# Tuning a minibinder against a DinB-like protein

The surface this binder covers on its target, a DinB-like domain-containing protein from Flavobacteriaceae, is mostly helices and loops, with tyrosines and methionines set among polar and charged side chains. The binder has 64 residues and meets it mainly through helices 1 and 3.

Target sequence: MKVKYQKIDFPSKEEYPAYAEMYMQWVKKDNTLLHQLEEAMKETIRLVDSLSEQQLNLRYAPNKWSIKELLVHIIDDERIYGYRALAFARNDKTELPGFEQDDYANHSNASERSITNIMNEYIAVRESTITLFNGFSKDSLLRIGLANTNQTSVRALGYHILGHELHHVNMIKKVYLEQN

Starting binder: MDHEERMQKAFEFFQQARKKTDDKDEVFEIVKKLAEEHKSDVGGGDEEDMRYVVFDFYDAVVSQ

Predicted structure:
Amino acid sequence: MKVKYQKIDFPSKEEYPAYAEMYMQWVKKDNTLLHQLEEAMKETIRLVDSLSEQQLNLRYAPNKWSIKELLVHIIDDERIYGYRALAFARNDKTELPGFEQDDYANHSNASERSITNIMNEYIAVRESTITLFNGFSKDSLLRIGLANTNQTSVRALGYHILGHELHHVNMIKKVYLEQN
Amino acid sequence: MDHEERMQKAFEFFQQARKKTDDKDEVFEIVKKLAEEHKSDVGGGDEEDMRYVVFDFYDAVVSQ
């Protein structure tokens, strides 16, 4: 059963930390967050479906993540930012911690997971994100919380999830695949 | 430092460098120098990672 996606306005610059502009540059600022999340998922699935197992295990240098590890990182980031969005939308005033993404990647077991196993998780998390954000009230989308010393709005967290993935997908195409 | 802290610090260095120059490569060299002077691990100990981050900041700011 299809549910209409609510329009979620792009945040003002005061709603997210300035460094996040590196992610926000990738999103369309036409207030279509949920549609863009769905389309980004379809494009990521198409990209991953086009890759061989050899390509999925590529590292562009010895110390760098494999594409599988990078995909799991995208999922981990979405879960963490999704939790921040949930908490702040529920008016939880607790400051939330950061996370060490290299430690998460190092303990992810991504290289031993099949790509089907990884992508099943990716899809489930993305669908959870879309349904979560589609259920927020207009007031809760504007709420500001504090995570890892940075103030951010609920809607800015949604756009961060999108931009972060688009940034990493661009890295896969331009750095991993073009160099090999 | 966790990743978000490294990104915040890198952006602070980027802002300092942008006050001195508009040239993309010079901005990177100034950020690299600032990171060395402050013994900051903003690229996770990898120059190419730092370059990607700085260039992404530059492109985000300039594309406005």

Every structure and change in binding here comes from computation, not measurement. Each step mutates the incumbent, the best design so far, and is judged against it.

## Step 1: E to T at position 4

In helix 1, binder E4 hydrogen-bonds to target Y81 and N148, rests against N148 and forms a salt bridge with R84. Would threonine change binding?

Prediction: Yes, binding is far weaker. No reliable pose emerges. Short, neutral threonine probably cannot replace those polar links.

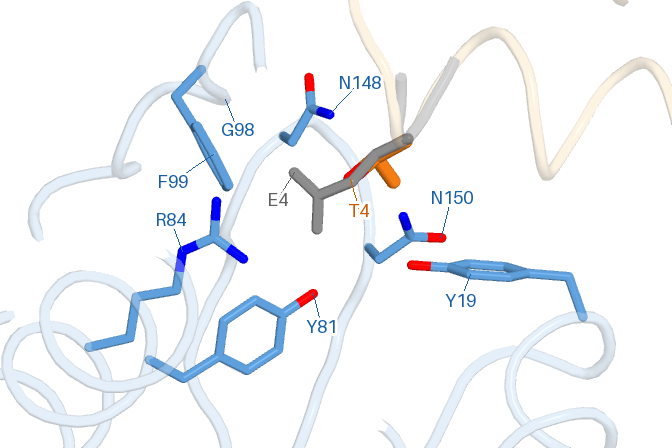
E to T at position 4, old side chain gray and new orange, with target residues including Y81, R84 and N148 in blue. In every panel, a dashed line is a polar contact in that particular model; the text counts only contacts that most of the models share.

## Step 2: F to R at position 57

Binder F57, in helix 3, lies against target Y19 and M22. Does an arginine variant bind less well?

Prediction: Yes, much less well. Its placement is uncertain, but a charge is presumably a poor substitute for an aromatic ring on this greasy patch.

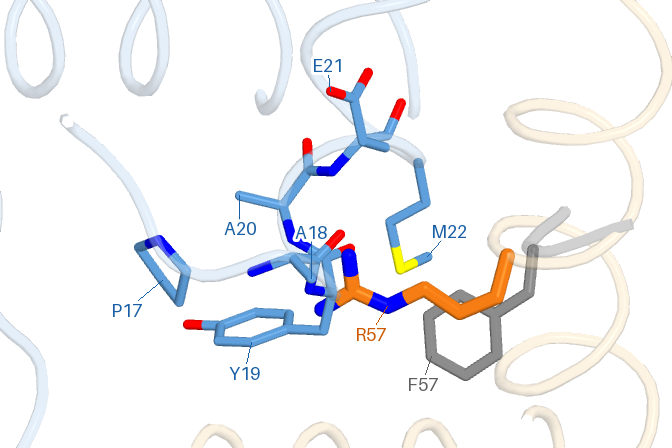
F to R at position 57, overlaid on the earlier design's pose near target Y19 and M22.

## Step 3: A to L at position 60

Binder A60, late in helix 3, nestles against target E21 and Q25. Does leucine leave affinity intact?

Prediction: No, affinity drops. The variant has no dependable pose, and leucine may simply be too bulky here.

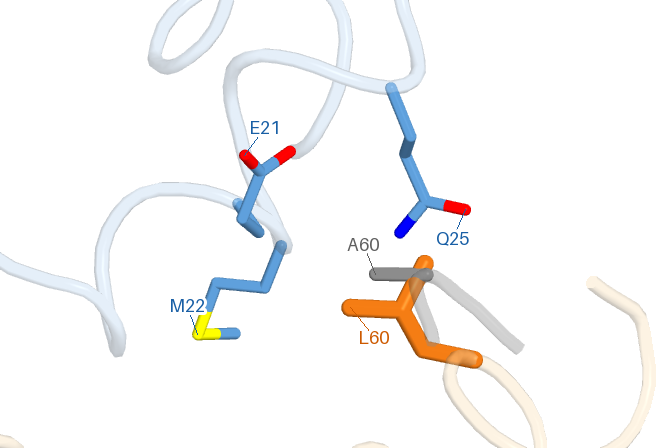
A to L at position 60, with target E21, M22 and Q25.

## Step 4: D to W at position 49, D to F at 56, A to N at 60

Along helix 3, binder D49 bonds to target Y60 and K64. Binder D56 touches target M22 and hydrogen-bonds to H167 and, through backbone, Q25, while binder A60 meets target E21 and Q25. How would the triple mutant fare?

Prediction: Likely worse than the incumbent. Losing the K64 salt bridge could contribute, but with three changes and no trustworthy pose, the cause stays open.

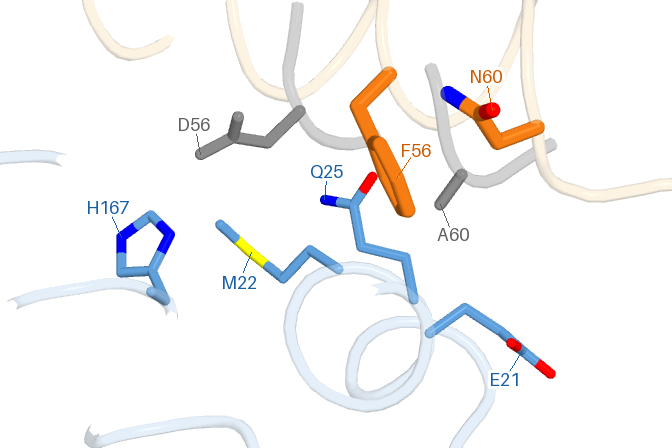
D to F at position 56 and A to N at 60, with target E21, M22, Q25 and H167.

## Step 5: E to L at position 4

True or false: putting leucine in place of binder E4, the partner of target Y81, R84 and N148, costs binding.

Prediction: True, some binding is lost. The pose is unresolved, though leucine's inability to form side-chain hydrogen bonds or salt bridges is a likely cause.

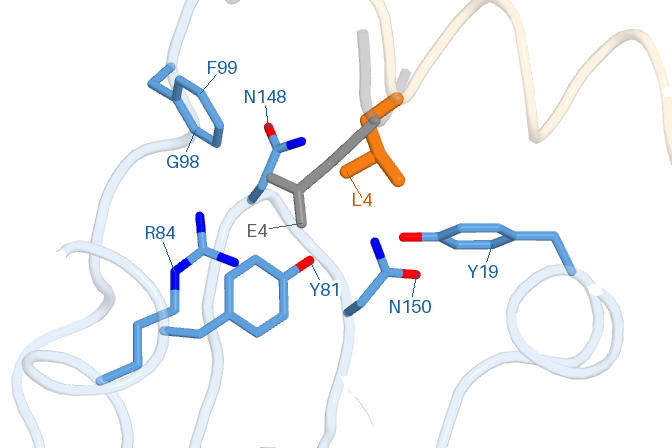
E to L at position 4, near target Y81, R84 and N148.

## Step 6: D to V at position 2

Binder D2, in the opening loop, hydrogen-bonds to target N148. Which binds more strongly, the valine variant or the incumbent?

Prediction: Neither; they look equivalent. Valine lies along target G98, F99 and E100, with a backbone hydrogen bond to E100, and binder D46 gains packing against target K64. These contacts may offset the lost bond. The incumbent stays.

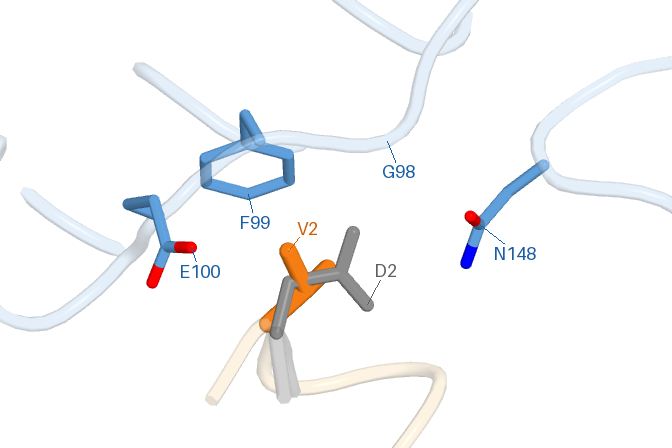
D to V at position 2, with target G98, F99, E100 and N148.

## Step 7: A to D at position 60

Would aspartate in place of binder A60, beside target E21 and Q25, alter binding?

Prediction: Yes, it weakens greatly. No clear pose forms. Repulsion from target E21 could explain why aspartate does even worse than leucine.

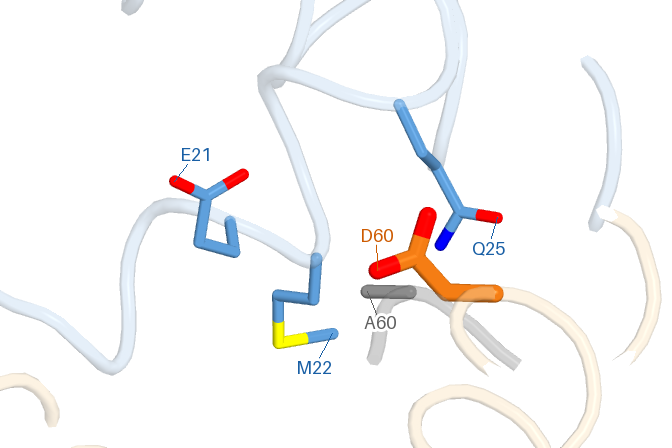
A to D at position 60, beside target E21, M22 and Q25.

## Step 8: D to E at position 56

Binder D56 contacts target M22, Q25 and H167. Does a variant with glutamate, one carbon longer, bind less well?

Prediction: No, it binds better and becomes the incumbent. Glutamate keeps the old contacts, adding packing against target H167 and another hydrogen bond to Q25. Binder Y52 also settles against target H167. Since the charge is unchanged, a closer fit probably explains the gain.

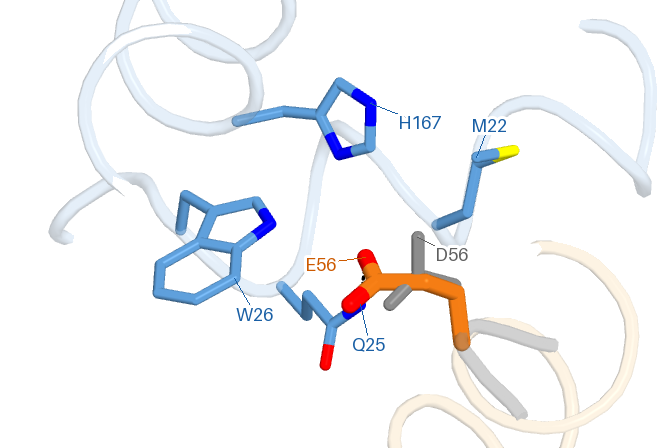
D to E at position 56, with target M22, Q25, W26 and H167.

## Step 9: E to R at position 4

Binder E4 pairs its negative charge with target R84. Does affinity survive a switch to arginine?

Prediction: No, it drops sharply. The binder cannot be placed reliably, plausibly because two positive charges would now face each other.

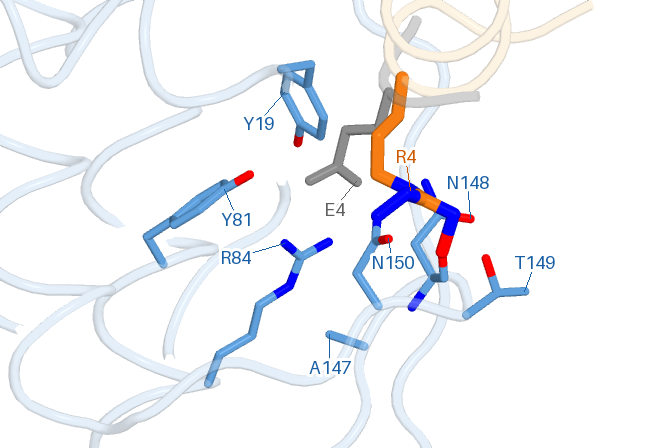
E to R at position 4, near target Y81, R84 and N148.

## Step 10: M to F at position 7, E to S at 56, A to H at 60

Binder M7, in helix 1, presses on target Y19 and M22. Binder E56 engages target M22, Q25 and H167, and binder A60 adjoins target E21 and Q25. How would the binder fare with all three mutated?

Prediction: Likely far worse. There is no convincing pose. Serine may give up contacts while the two rings crowd their sites, but the effects cannot be separated.

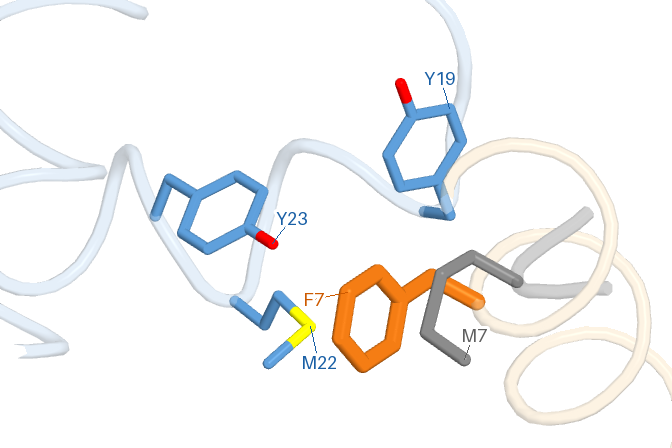
M to F at position 7, with target Y19, M22 and Y23.

## Step 11: E to I at position 56

Binder E56 packs against target M22 and H167 and hydrogen-bonds to Q25 and H167. True or false: isoleucine costs binding.

Prediction: True, binding falls. Only the contact with target M22 remains. Isoleucine branches next to the backbone, a shape that may keep it from making up for the lost bonds.

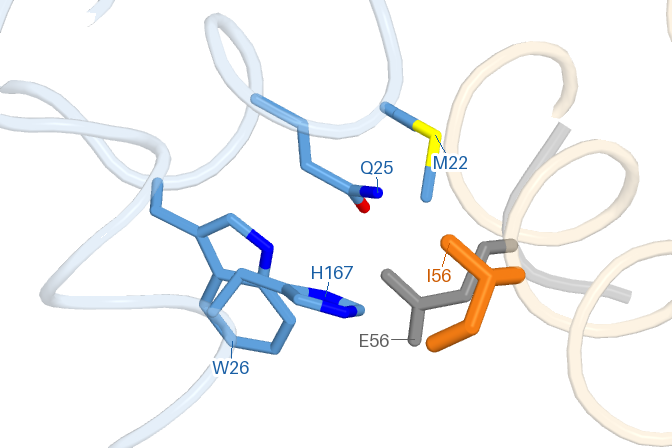
E to I at position 56, near target M22, Q25 and H167.

## Step 12: E to M at position 56

Now methionine replaces binder E56 beside target M22, Q25 and H167. Which version binds more strongly?

Prediction: Neither stands out, so glutamate stays. Methionine touches target M22 and W26 and keeps the backbone hydrogen bond to Q25. Its flexible chain seems to trade polar bonds for packing, suggesting that charge is optional here.

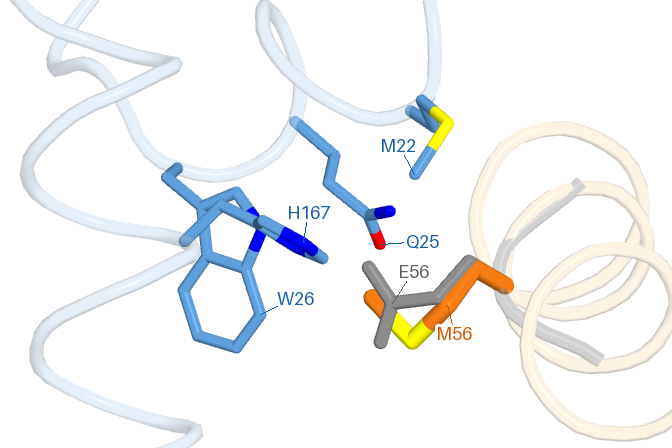
E to M at position 56, with target M22, Q25, W26 and H167.

## Step 13: E to Y at position 4

Binder E4 links target Y81, R84 and N148. Would tyrosine make any difference?

Prediction: Yes, binding is much weaker. No firm pose is found. Tyrosine can hydrogen-bond, but its bulky, neutral ring is probably no match for a carboxylate.

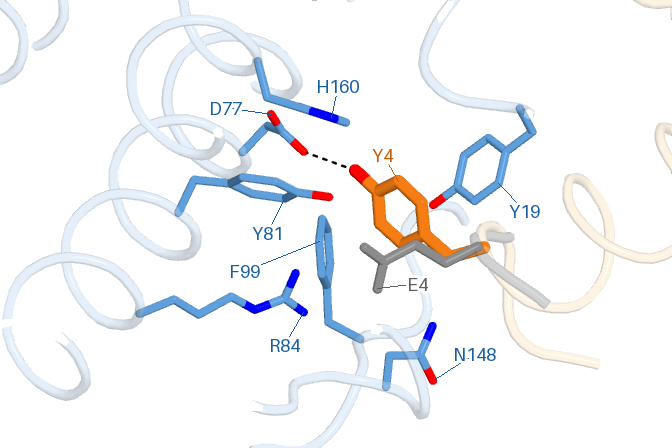
E to Y at position 4, near target Y19, Y81, R84 and N148.

## Step 14: E to Q at position 5

Binder E5, in helix 1, only grazes target N148. Does a glutamine variant bind less well?

Prediction: No, it binds far better, and the mutation is kept. Glutamine hydrogen-bonds to target N148. Its amide can both donate and accept hydrogen bonds, which may suit asparagine, and it sheds water more easily than a charged group does.

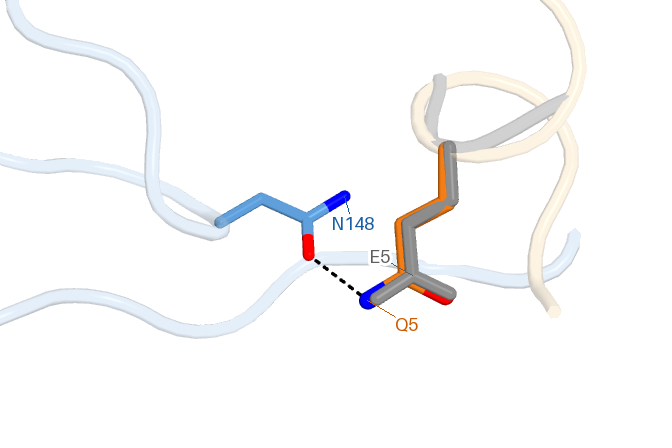
E to Q at position 5, with target N148.

## Step 15: Q to N at position 8

Binder Q8, one helical turn along, makes only glancing contact with target P17, Y19 and N150. Does asparagine leave affinity unchanged?

Prediction: No, affinity rises, giving a new incumbent. Asparagine sits against target Y19 and hydrogen-bonds to N150, while binder E4 gains packing against target N148. The shorter chain apparently positions its amide better.

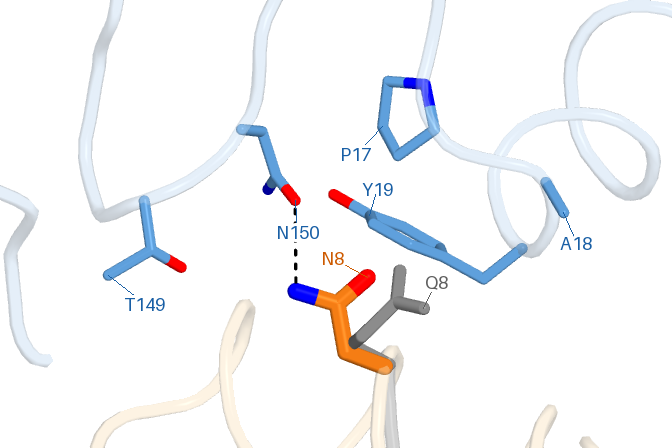
Q to N at position 8, near target P17, Y19 and N150.

## Step 16: M to V at position 7

Binder M7 spans target Y19 and M22. How would valine fare?

Prediction: Likely far worse than the incumbent. Valine reaches only target Y19, and binder H3 loses its hydrogen bond to target Q101. New contacts, from binder D2 to target F99 and binder E4 to target Y19, do not compensate. Reaching target M22 appears to matter.

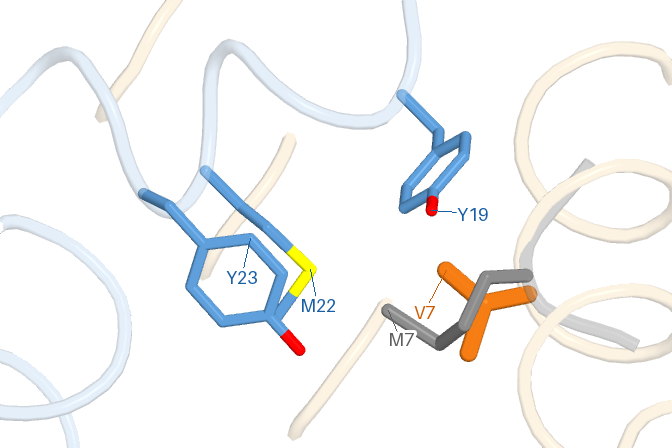
M to V at position 7, with target Y19, M22 and Y23.

## Step 17: D to R at position 41, Y to R at 52, E to Q at 56

Binder D41, in a loop, has no lasting target contact. In helix 3, binder Y52 leans on target H167 and M171, and binder E56 meets target M22, Q25 and H167. True or false: these three mutations cost binding.

Prediction: False; binding improves, and all three carry forward. Binder R41 forms a salt bridge with target D102, and binder R52 lies across target Y60, M171 and V175. Binder Q56 keeps the packing and bonds to target Q25, but loses the hydrogen bond to H167. Binder D2 also picks up target F99, and binder D49 a hydrogen bond to target Y60. The salt bridge may help, but no single mutation can claim the gain.

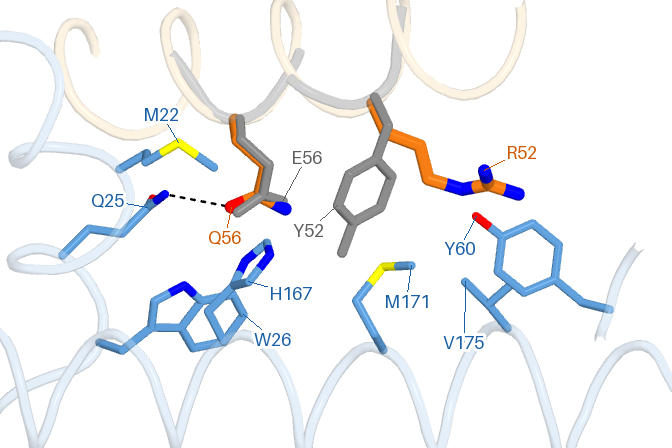
E to Q at position 56 and Y to R at 52, with target Q25, Y60, H167, M171 and V175.

## Step 18: Q to L at position 56

Binder Q56 touches target M22 and H167 and hydrogen-bonds to Q25. Which ranks higher, leucine or the incumbent?

Prediction: Neither; they bind about equally, so glutamine stays. Leucine retains only target M22 and the backbone bond to Q25, and binder A60 loses its own backbone bond to that residue. The contacts do not explain the tie.

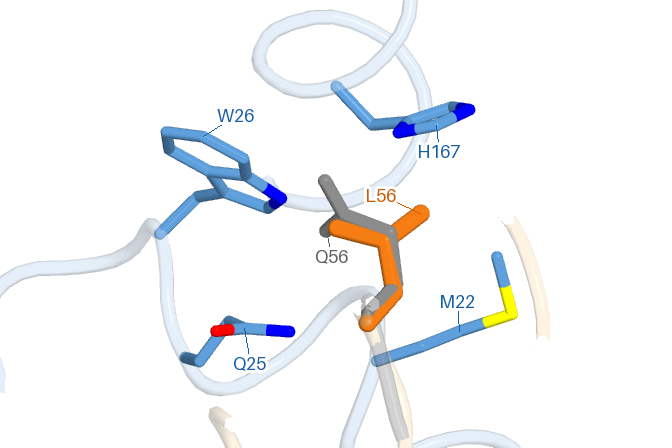
Q to L at position 56, near target M22, Q25 and H167.

## The resulting design

The best design comes from step 17 and is predicted to bind far better than the start. It carries E to Q at position 5, Q to N at 8, D to R at 41, Y to R at 52 and D to Q at 56, the last by way of glutamate.

Final binder: MDHEQRMNKAFEFFQQARKKTDDKDEVFEIVKKLAEEHKSRVGGGDEEDMRRVVFQFYDAVVSQ

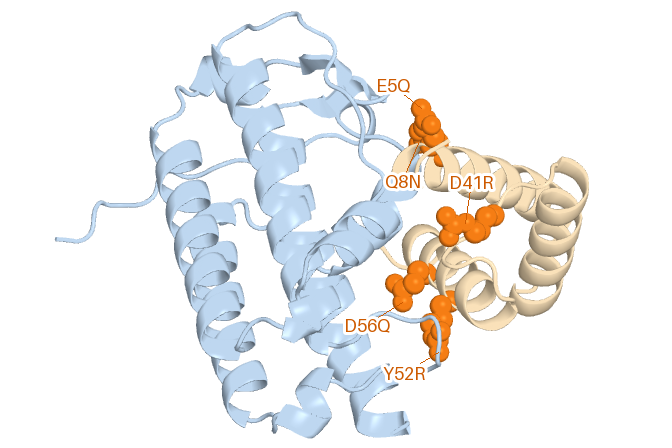
The final complex, target pale blue and binder pale orange, with side chains that differ from the start as orange spheres.

## What this target wants

The predictions favor hydrophobic cover for target Y19 and M22, supplied by binder M7 and F57, with binder F11 alongside. Next to it they favor a precise polar network: glutamate at binder position 4 for target Y81, R84 and N148, glutamine at 5 for target N148, and asparagine at 8 for target N150.

Binder position 56 is more forgiving. Glutamate outranks aspartate, methionine matches glutamate, and leucine matches glutamine in the final design. Arginines at 41 and 52 are favored as a package with glutamine at 56, and position 2 accepts aspartate or valine.

The changes to avoid, by these predictions, are removing the acid at position 4, shortening 7 to valine, placing isoleucine at 56 or arginine at 57, and swapping the small alanine at 60 for something bulky or acidic.